Side-chain edits to an antibody Fv against a Mor domain protein

The target is a Mor transcription activator domain-containing protein from Alteromonadaceae: MTLSIDHFSNSGKIIARAVGPAAAYKLLEQFGGQSFYISRNPTAKHVASKKLGLAVHQALADLWPDQEFELPLKTFVDKRVRNDAIRADATRLSMRELVAKYTLSRGQIQEIIRGHQMSDNTHLEIQQLKLFEF

The starting Fv: VH: QVQLVQSGAEVKKPGASVKLSCKASGYTLSSYDMNWVRQAPGQGLEWIGRIYPRYGVTSYAQKFQGRATLTADESTSTAYMELSSLRSEDTAVYFCARPDPRPFVGAFGYWGQGTLVTVSS VL: DIQMTQSPSSLSASVGDRVTITCRASQSINFNLNWYQQKPGKAPKLLIYAADLLDSGVPSRFSGSGSGTDFTLTISSLQPEDFATYYCQQGPGSLITFGQGTKVEIK

Folding the sequences together gives this model.
């Protein structure tokens, strides 16, 4: 299953629109669920440049210089990719085979095959930051 | 929850300066940039500038460059906006505003109650 | 600074009408464009972010389109609660700019 923008939550889609789905996935793999500060002038020495490549880091800086964002989780993308794979396999595999292959309950697989869609708005997209309330 | 409480109304003469305050509660001031937006009577919204206190970065709309100064005091959880060389067209309600916490939205999710600044001779 | 120009500045429409509001940036802002609704005495409410992403809880009759310099907010079937002033806003980014607003009045 090829990774696409549609596999991302709304905030992930914005990243994928900026740098492409593969680079966005790598950003979430390396820094997902963390606050990520985008320096106005990233350098090759920066840890993010070393992990993502300077060109990707610079593309982020061109759009959002001096901005800090909490990044979405990679697991959202992984679940959407998995659910698409389940729907494709459902044309060829039995329910027993699907349960065995994906390690999900019959009920979960039935909902996925029936066309259940994960919301584009995750807890990150609507969550207020509670760490700073006293 | 998150609250932004602004200083009271000001009446100023042309040529004077005004310094407005915005006290933040319910979050750590340095965790988000603080923005200042004004709205003249019967007019639209006009962004003045932004300070990101953690990194000491300020940005100003060109119209306000050289007249507006944004500062923040972490110890009192208070942001400040000073506007100098006041003119009658500076009469407006001035808001402090903090971004929505969602990444890449850039919308202002939390607003102070506004401070009316009246500039008249 | 980037200038944001909205058109029209005001309009009158009937319930059920399709309403279109445009916003033009003086230079490319890619997809960094938000739409707000503001009712008198209230803070603006986000409708659409990143040009075309609908905020949570916003009715599906609202939609956004565009990229680069030209952007559109569409209300597919105007409702009585939709009379308000609408603003486009360039951002996130190093600078933030609002359009001058479009007042929508219900006939």
């Amino acid at each position: 299953m090829t990774l696409s923008i549609d596999h991302f939550s709304n905030s992930g889609k914005i990243i994928a629109r900026a740098v492409g789905p593969a680079a966005a996935y790598k950003l979430l793999e390396q820094f997902g669920g963390q606050s990520f500060y985008i320096s106005r002038n990233p350098t090759a020495k920066h840890v993010a440049s070393k992990k993502l490549g300077l060109a990707v880091h610079q593309a982020l800086a061109d759009l959002w210089p001096d901005q800090e964002f909490e990044l979405p989780l990679k697991t959202f993308v992984d679940k959407r990719v998995r659910n698409d794979a389940i729907r494709a396999d459902a044309t060829r595999l039995s329910m027993r085979e699907l349960v065995a292959k994906y390690t999900l309950s019959r009920g979960q697989i039935q909902e996925i095959i029936r066309g259940h869609q994960m919301s584009d708005n995750t807890h990150l997209e609507i969550q207020q930051l509670k760490l700073f309330e006293f | 929850q998150v609250q932004l409480v602004q200083s009271g109304a000001e009446v100023k003469k042309p040529g004077a300066s005004v310094k407005l305050s915005c006290k933040a509660s319910g979050y750590t001031l340095s965790s988000y940039d603080m923005n200042w937006v004004r709205q003249a009577p019967g007019q639209g919204l006009e962004w003045i500038g932004r300070i990101y206190p953690r990194y000491g970065v300020t940005s100003y709309a060109q119209k306000f460059q050289g007249r507006a100064t944004l500062t923040a005091d972490e110890s009192t959880s208070t942001a400040y906006m000073e506007l100098s060389s006041l003119r009658s067209e500076d009469t407006a309600v001035y808001f402090c505003a903090r971004p929505d916490p969602r990444p890449f939205v850039g919308a202002f999710g939390y607003w102070g109650q506004g401070t009316l600044v009246t500039v008249s001779s | 600074d980037i200038q944001m120009t909205q058109s029209p500045s005001s309009l009158s429409a009937s319930v059920g009408d399709r309403v279109t509001i445009t916003c033009r940036a003086s230079q490319s802002i890619n997809f960094n464009l938000n739409w707000y609704q503001q009712k008198p005495g209230k803070a603006p409410k986000l409708l659409i972010y990143a040009a075309d992403l609908l905020d949570s809880g916003v009715p599906s009759r609202f939609s956004g389109s565009g990229s680069g310099t030209d952007f559109t907010l569409t209300i597919s079937s105007l409702q009585p609660e939709d009379f308000a002033t609408y603003y486009c806003q360039q951002g996130p980014g190093s600078l933030i700019t609002f359009g001058q607003g479009t007042k929508v009045e219900i006939k």

Numbering is sequential along each chain; binder residues are marked VH or VL, and unmarked residues are the target's. The site combined a helical face bearing N10, I14 and R17, a patch around L63 and W64, and strands carrying Y37, E68 and F69. All structures and binding effects here are computed estimates that would need experimental confirmation.

The first variant carried VH Y32V, replacing a CDR-H1 tyrosine with no steady target contact. According to the model, binding was likely unaffected, and the starting design remained the current lead. Valine was also out of contact, and although VH Y55 lost its hydrogen bond to E68, there was no evident cost.

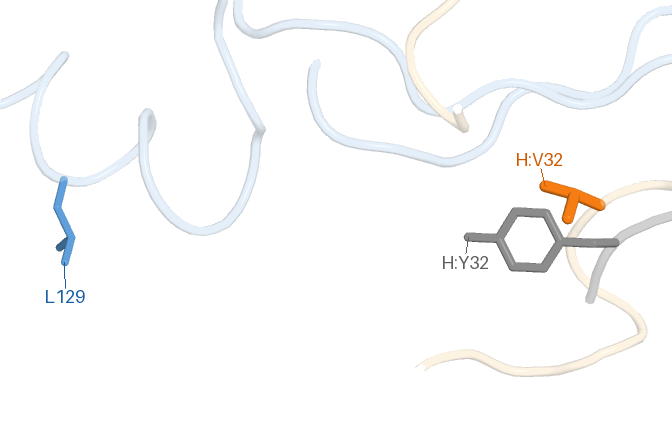
VH Y32V near target L129, with the old side chain gray, the new one orange and target residues blue. These views use one predicted model apiece and draw its polar contacts as dashes; the description keeps to bonds found in a majority of the models.

VL F31P replaced a CDR-L1 phenylalanine lying against I14, R17, A18 and W64. The predicted interface became neither stronger nor weaker, and the edit was not kept. Proline missed W64 but still met the helix, perhaps enough for this pose.

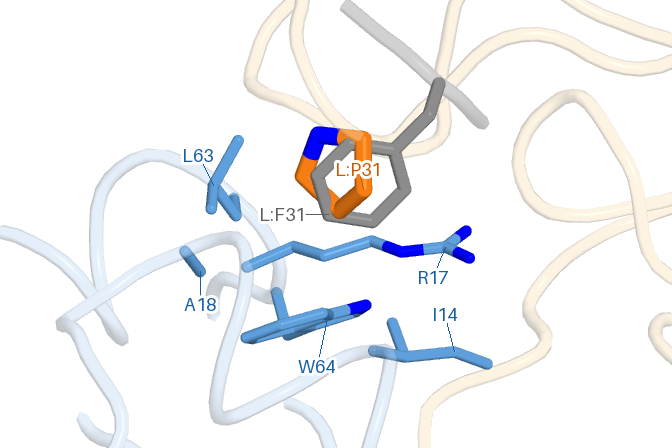
VL F31P with target I14, R17, A18, L63 and W64.

VH Y55S and VH R102N came together. The CDR-H2 tyrosine had rested on Y37 and hydrogen-bonded to E68, while the CDR-H3 arginine lay against I126. This variant was predicted to bind more weakly than the current lead and was dropped. Its pose was too uncertain to read. Shorter side chains may have lost their reach, but neither edit can be blamed individually.

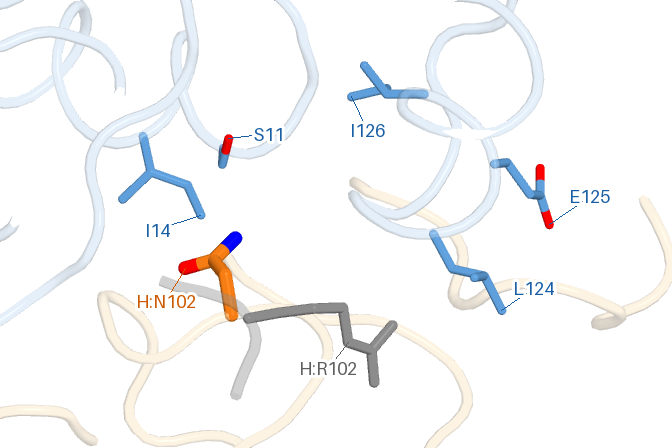
VH R102N with target S11, I14, L124, E125 and I126.

VH T28L changed a CDR-H1 threonine with no lasting hold on the target. It seemed to do nothing for predicted binding and was set aside. Leucine found no partner either, so its greater hydrophobicity presumably went unused.

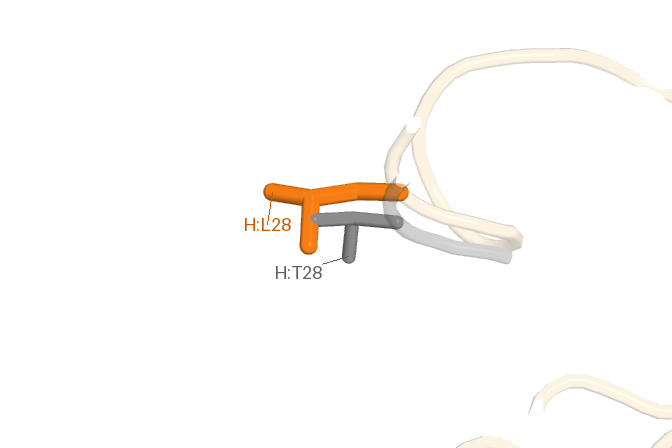
VH T28L, with the old binder laid onto the new pose and no target residue close enough to draw.

VH F108L, at a CDR-H3 position without steady contact, was paired with VL F31Y, at the phenylalanine touching I14, R17, A18 and W64. By the model's account, the pair likely enhanced binding, and it became the current lead. The pose shifted: VH L108 stayed out of contact, VL Y31 leaned on R17 alone, and VL G93 gained a backbone-to-backbone hydrogen bond with L63. That bond may have contributed, but the edits' separate roles are unknown.

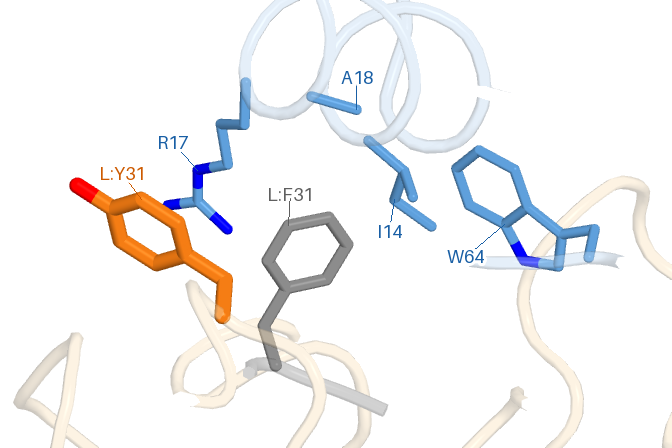
VL F31Y with target I14, R17, A18 and W64.

VL S94G removed a CDR-L3 side chain that only grazed R40 and P65. Modelled interface strength held level, and the serine stayed. Glycine brushed L63 and P65, while VL P92 lost touch with W64, suggesting that these peripheral contacts mattered little.

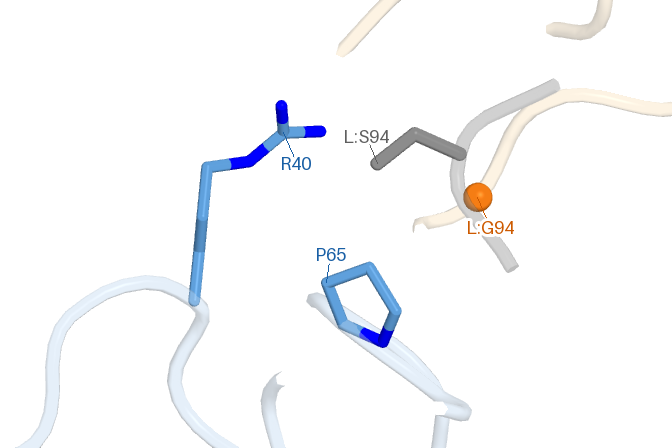
VL S94G with target R40 and P65.

VH P103G replaced a CDR-H3 proline nestled against S11, F69 and L124. This variant was expected to bind about as strongly as the current lead and was not adopted. Glycine scarcely reached F69, and in a shifted pose VH F104 left I15, W64 and L71. VH V105 settled onto W64 and Q67, possibly compensating.

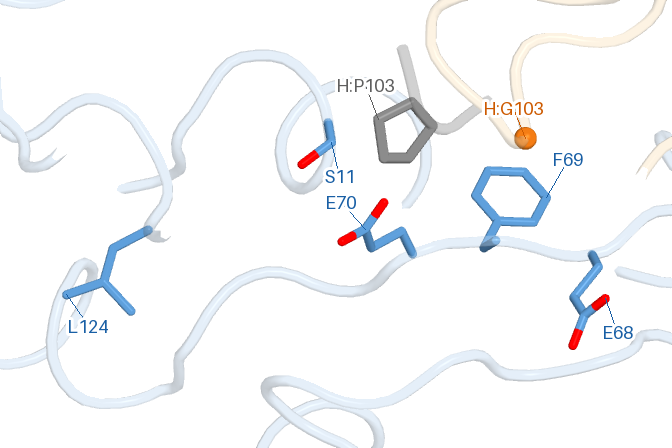
VH P103G with target S11, E68, F69, E70 and L124.

VH F104L was combined with VL Y49F. The CDR-H3 phenylalanine had contacted I14, I15, W64, F69 and L71, with a backbone hydrogen bond to W64; the framework tyrosine lay on I14. The pair seemed to hurt predicted binding badly and was discarded. As the pose moved, leucine kept most of those contacts but traded L71 for S11, VL F49 moved to N10, and VH V105 met I14. Losing either the VH ring or the VL hydroxyl could have been responsible.

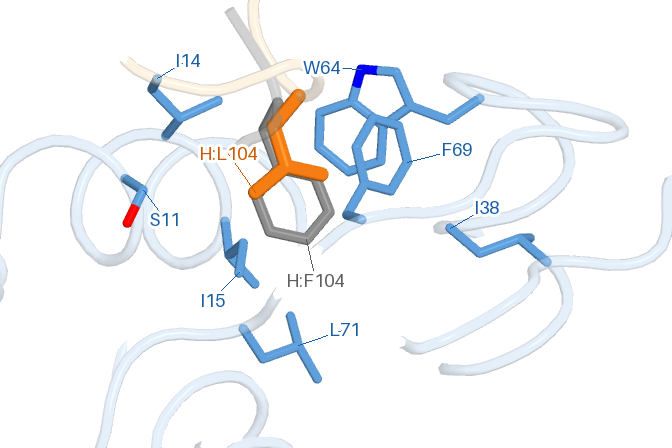
VH F104L with target S11, I14, I15, I38, W64, F69 and L71.

VH P103W put tryptophan where proline met S11, F69 and L124. The model indicated that this likely diminished binding, so proline stayed. Tryptophan lay on I14 in a shifted pose, and VH F104 again left I15, W64 and L71. Glycine had caused the same losses without penalty, so the likelier problem was bulk, with no compensating contacts from VH V105.

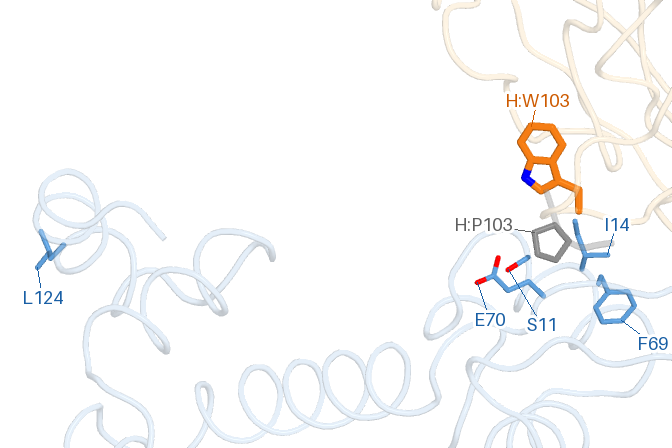
VH P103W with target S11, I14, F69, E70 and L124.

VL D52N altered the CDR-L2 aspartate that formed a salt bridge with R17. The computed interface became weaker, and the edit was rejected. Asparagine still hydrogen-bonded to R17. Because the two side chains are nearly the same shape, the missing negative charge probably explains the loss.

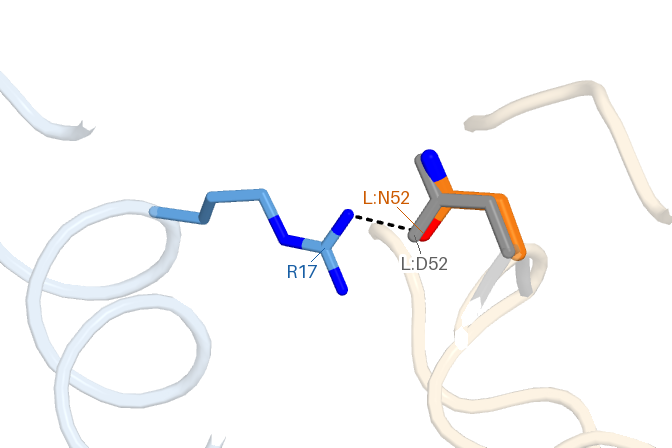
VL D52N with target R17.

VL N30Q lengthened a CDR-L1 asparagine that just skimmed R17. This variant was predicted to bind more strongly and took over as the current lead. Glutamine only brushed R17 and A18, but the pose shifted, bringing VH P101 onto F132 and VH R102 onto L129. The benefit may therefore have been indirect.

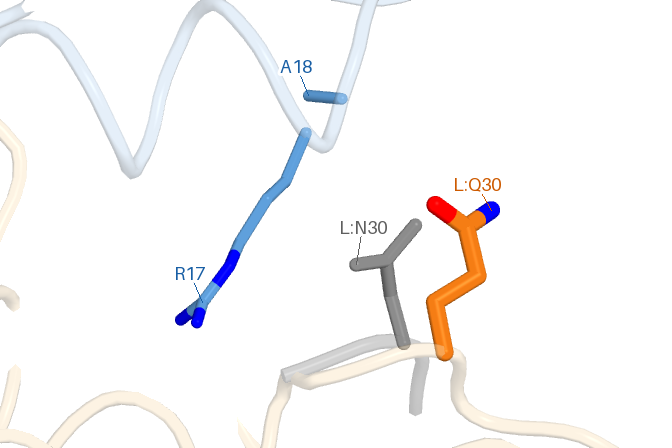
VL N30Q with target R17 and A18.

VL P92M replaced a CDR-L3 proline resting on L63 and W64. The change seemed to help predicted binding, making this the current lead. Methionine touched only L63, and the pose moved again. VH Y52 left D66 to lie against E68 and hydrogen-bond to it, VH V105 reached I14, and the F132 and L129 contacts disappeared. A flexible hydrophobic residue may have let both chains seat better.

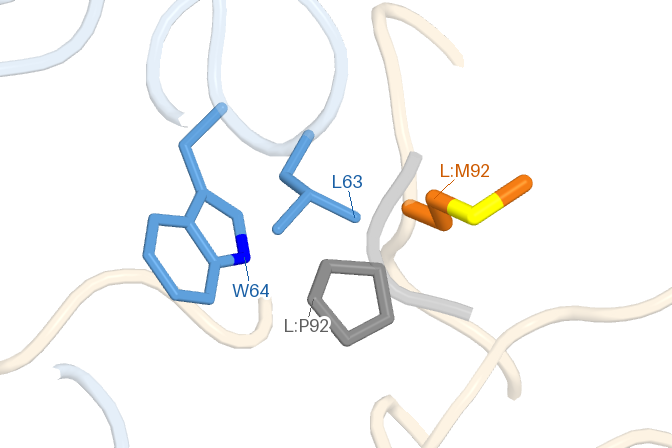
VL P92M with target L63 and W64.

VL Y31L exchanged the tyrosine lying against R17 for leucine. In the model this likely reduced binding, and it was not kept. Leucine still touched R17, so the contacts alone do not explain the decline. An aromatic face can attract arginine's positive charge, which may have mattered in this pose, although proline had been tolerated in the starting design.

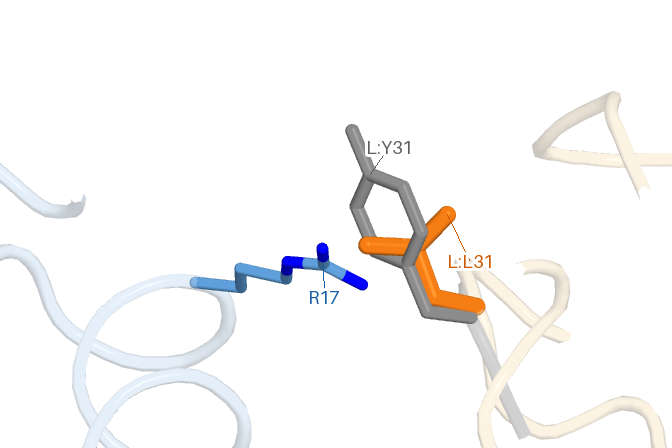
VL Y31L with target R17.

VL Y31V placed a shorter, beta-branched residue at the same R17 contact. The predicted interface became much weaker, so tyrosine stayed. Valine touched R17 and VH R102 gained F69, but hydrogen bonds vanished from VL Y49 to N10, the VL A50 backbone to R17, and VL S94 to R40. This wider disruption may explain why valine fared worse than leucine.

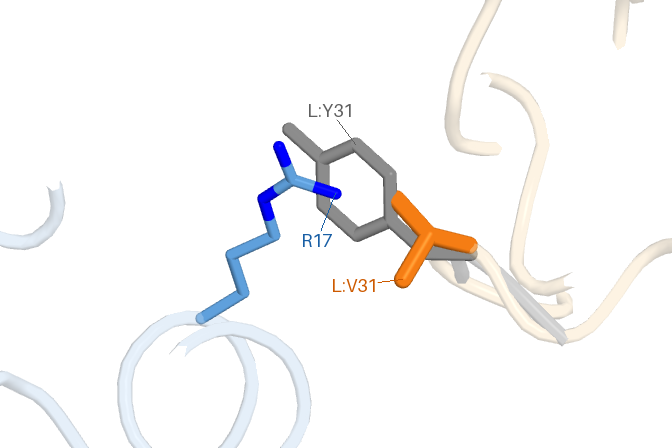
VL Y31V with target R17.

VH Y55K replaced the tyrosine that lay against Y37 and E68 and hydrogen-bonded to the latter. Modelled binding matched the current lead, which was retained. Despite its charge, lysine contacted only Y37. VL S94 swapped its R40 hydrogen bond for one to the P65 backbone, VH R50 bonded to the D66 backbone, and VH Y52 reached Y37, perhaps offsetting the loss.

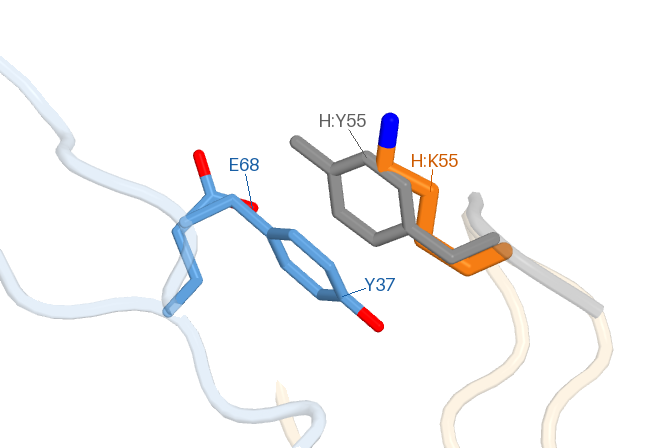
VH Y55K with target Y37 and E68.

The best design carried VH F108L with VL N30Q, F31Y and P92M. It had a confidently modelled interface and was predicted to bind far better than the start: VH: QVQLVQSGAEVKKPGASVKLSCKASGYTLSSYDMNWVRQAPGQGLEWIGRIYPRYGVTSYAQKFQGRATLTADESTSTAYMELSSLRSEDTAVYFCARPDPRPFVGALGYWGQGTLVTVSS VL: DIQMTQSPSSLSASVGDRVTITCRASQSIQYNLNWYQQKPGKAPKLLIYAADLLDSGVPSRFSGSGSGTDFTLTISSLQPEDFATYYCQQGMGSLITFGQGTKVEIK

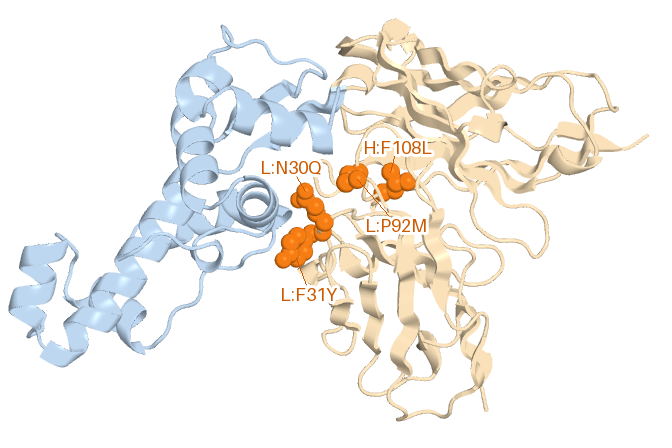
The final complex, with the target pale blue, the binder pale orange and side chains that differ from the start as orange spheres.

The predictions favor a binder that meets R17 with a negative charge at VL 52 and, in the final pose, tyrosine at VL 31. They favor hydrophobic cover over I14, L63, W64 and F69, supplied by VH P103, F104 and V105 with VL Y49, L53 and M92. Glutamine was preferred to asparagine at VL 30, which ended up beside L63, where VL G93 added a backbone hydrogen bond. At E68, the best model used a salt bridge from VH R54 and hydrogen bonds from VH Y52 and Y55, though lysine could replace VH Y55.

The predictions argue against neutralizing VL D52, placing leucine or especially valine at VL 31, and crowding VH 103 with tryptophan. They also disfavor VH F104L with VL Y49F, and VH Y55S with R102N, each tested only as a pair. The edits at VH 28, VH 32 and VL 94 offered no computed gain.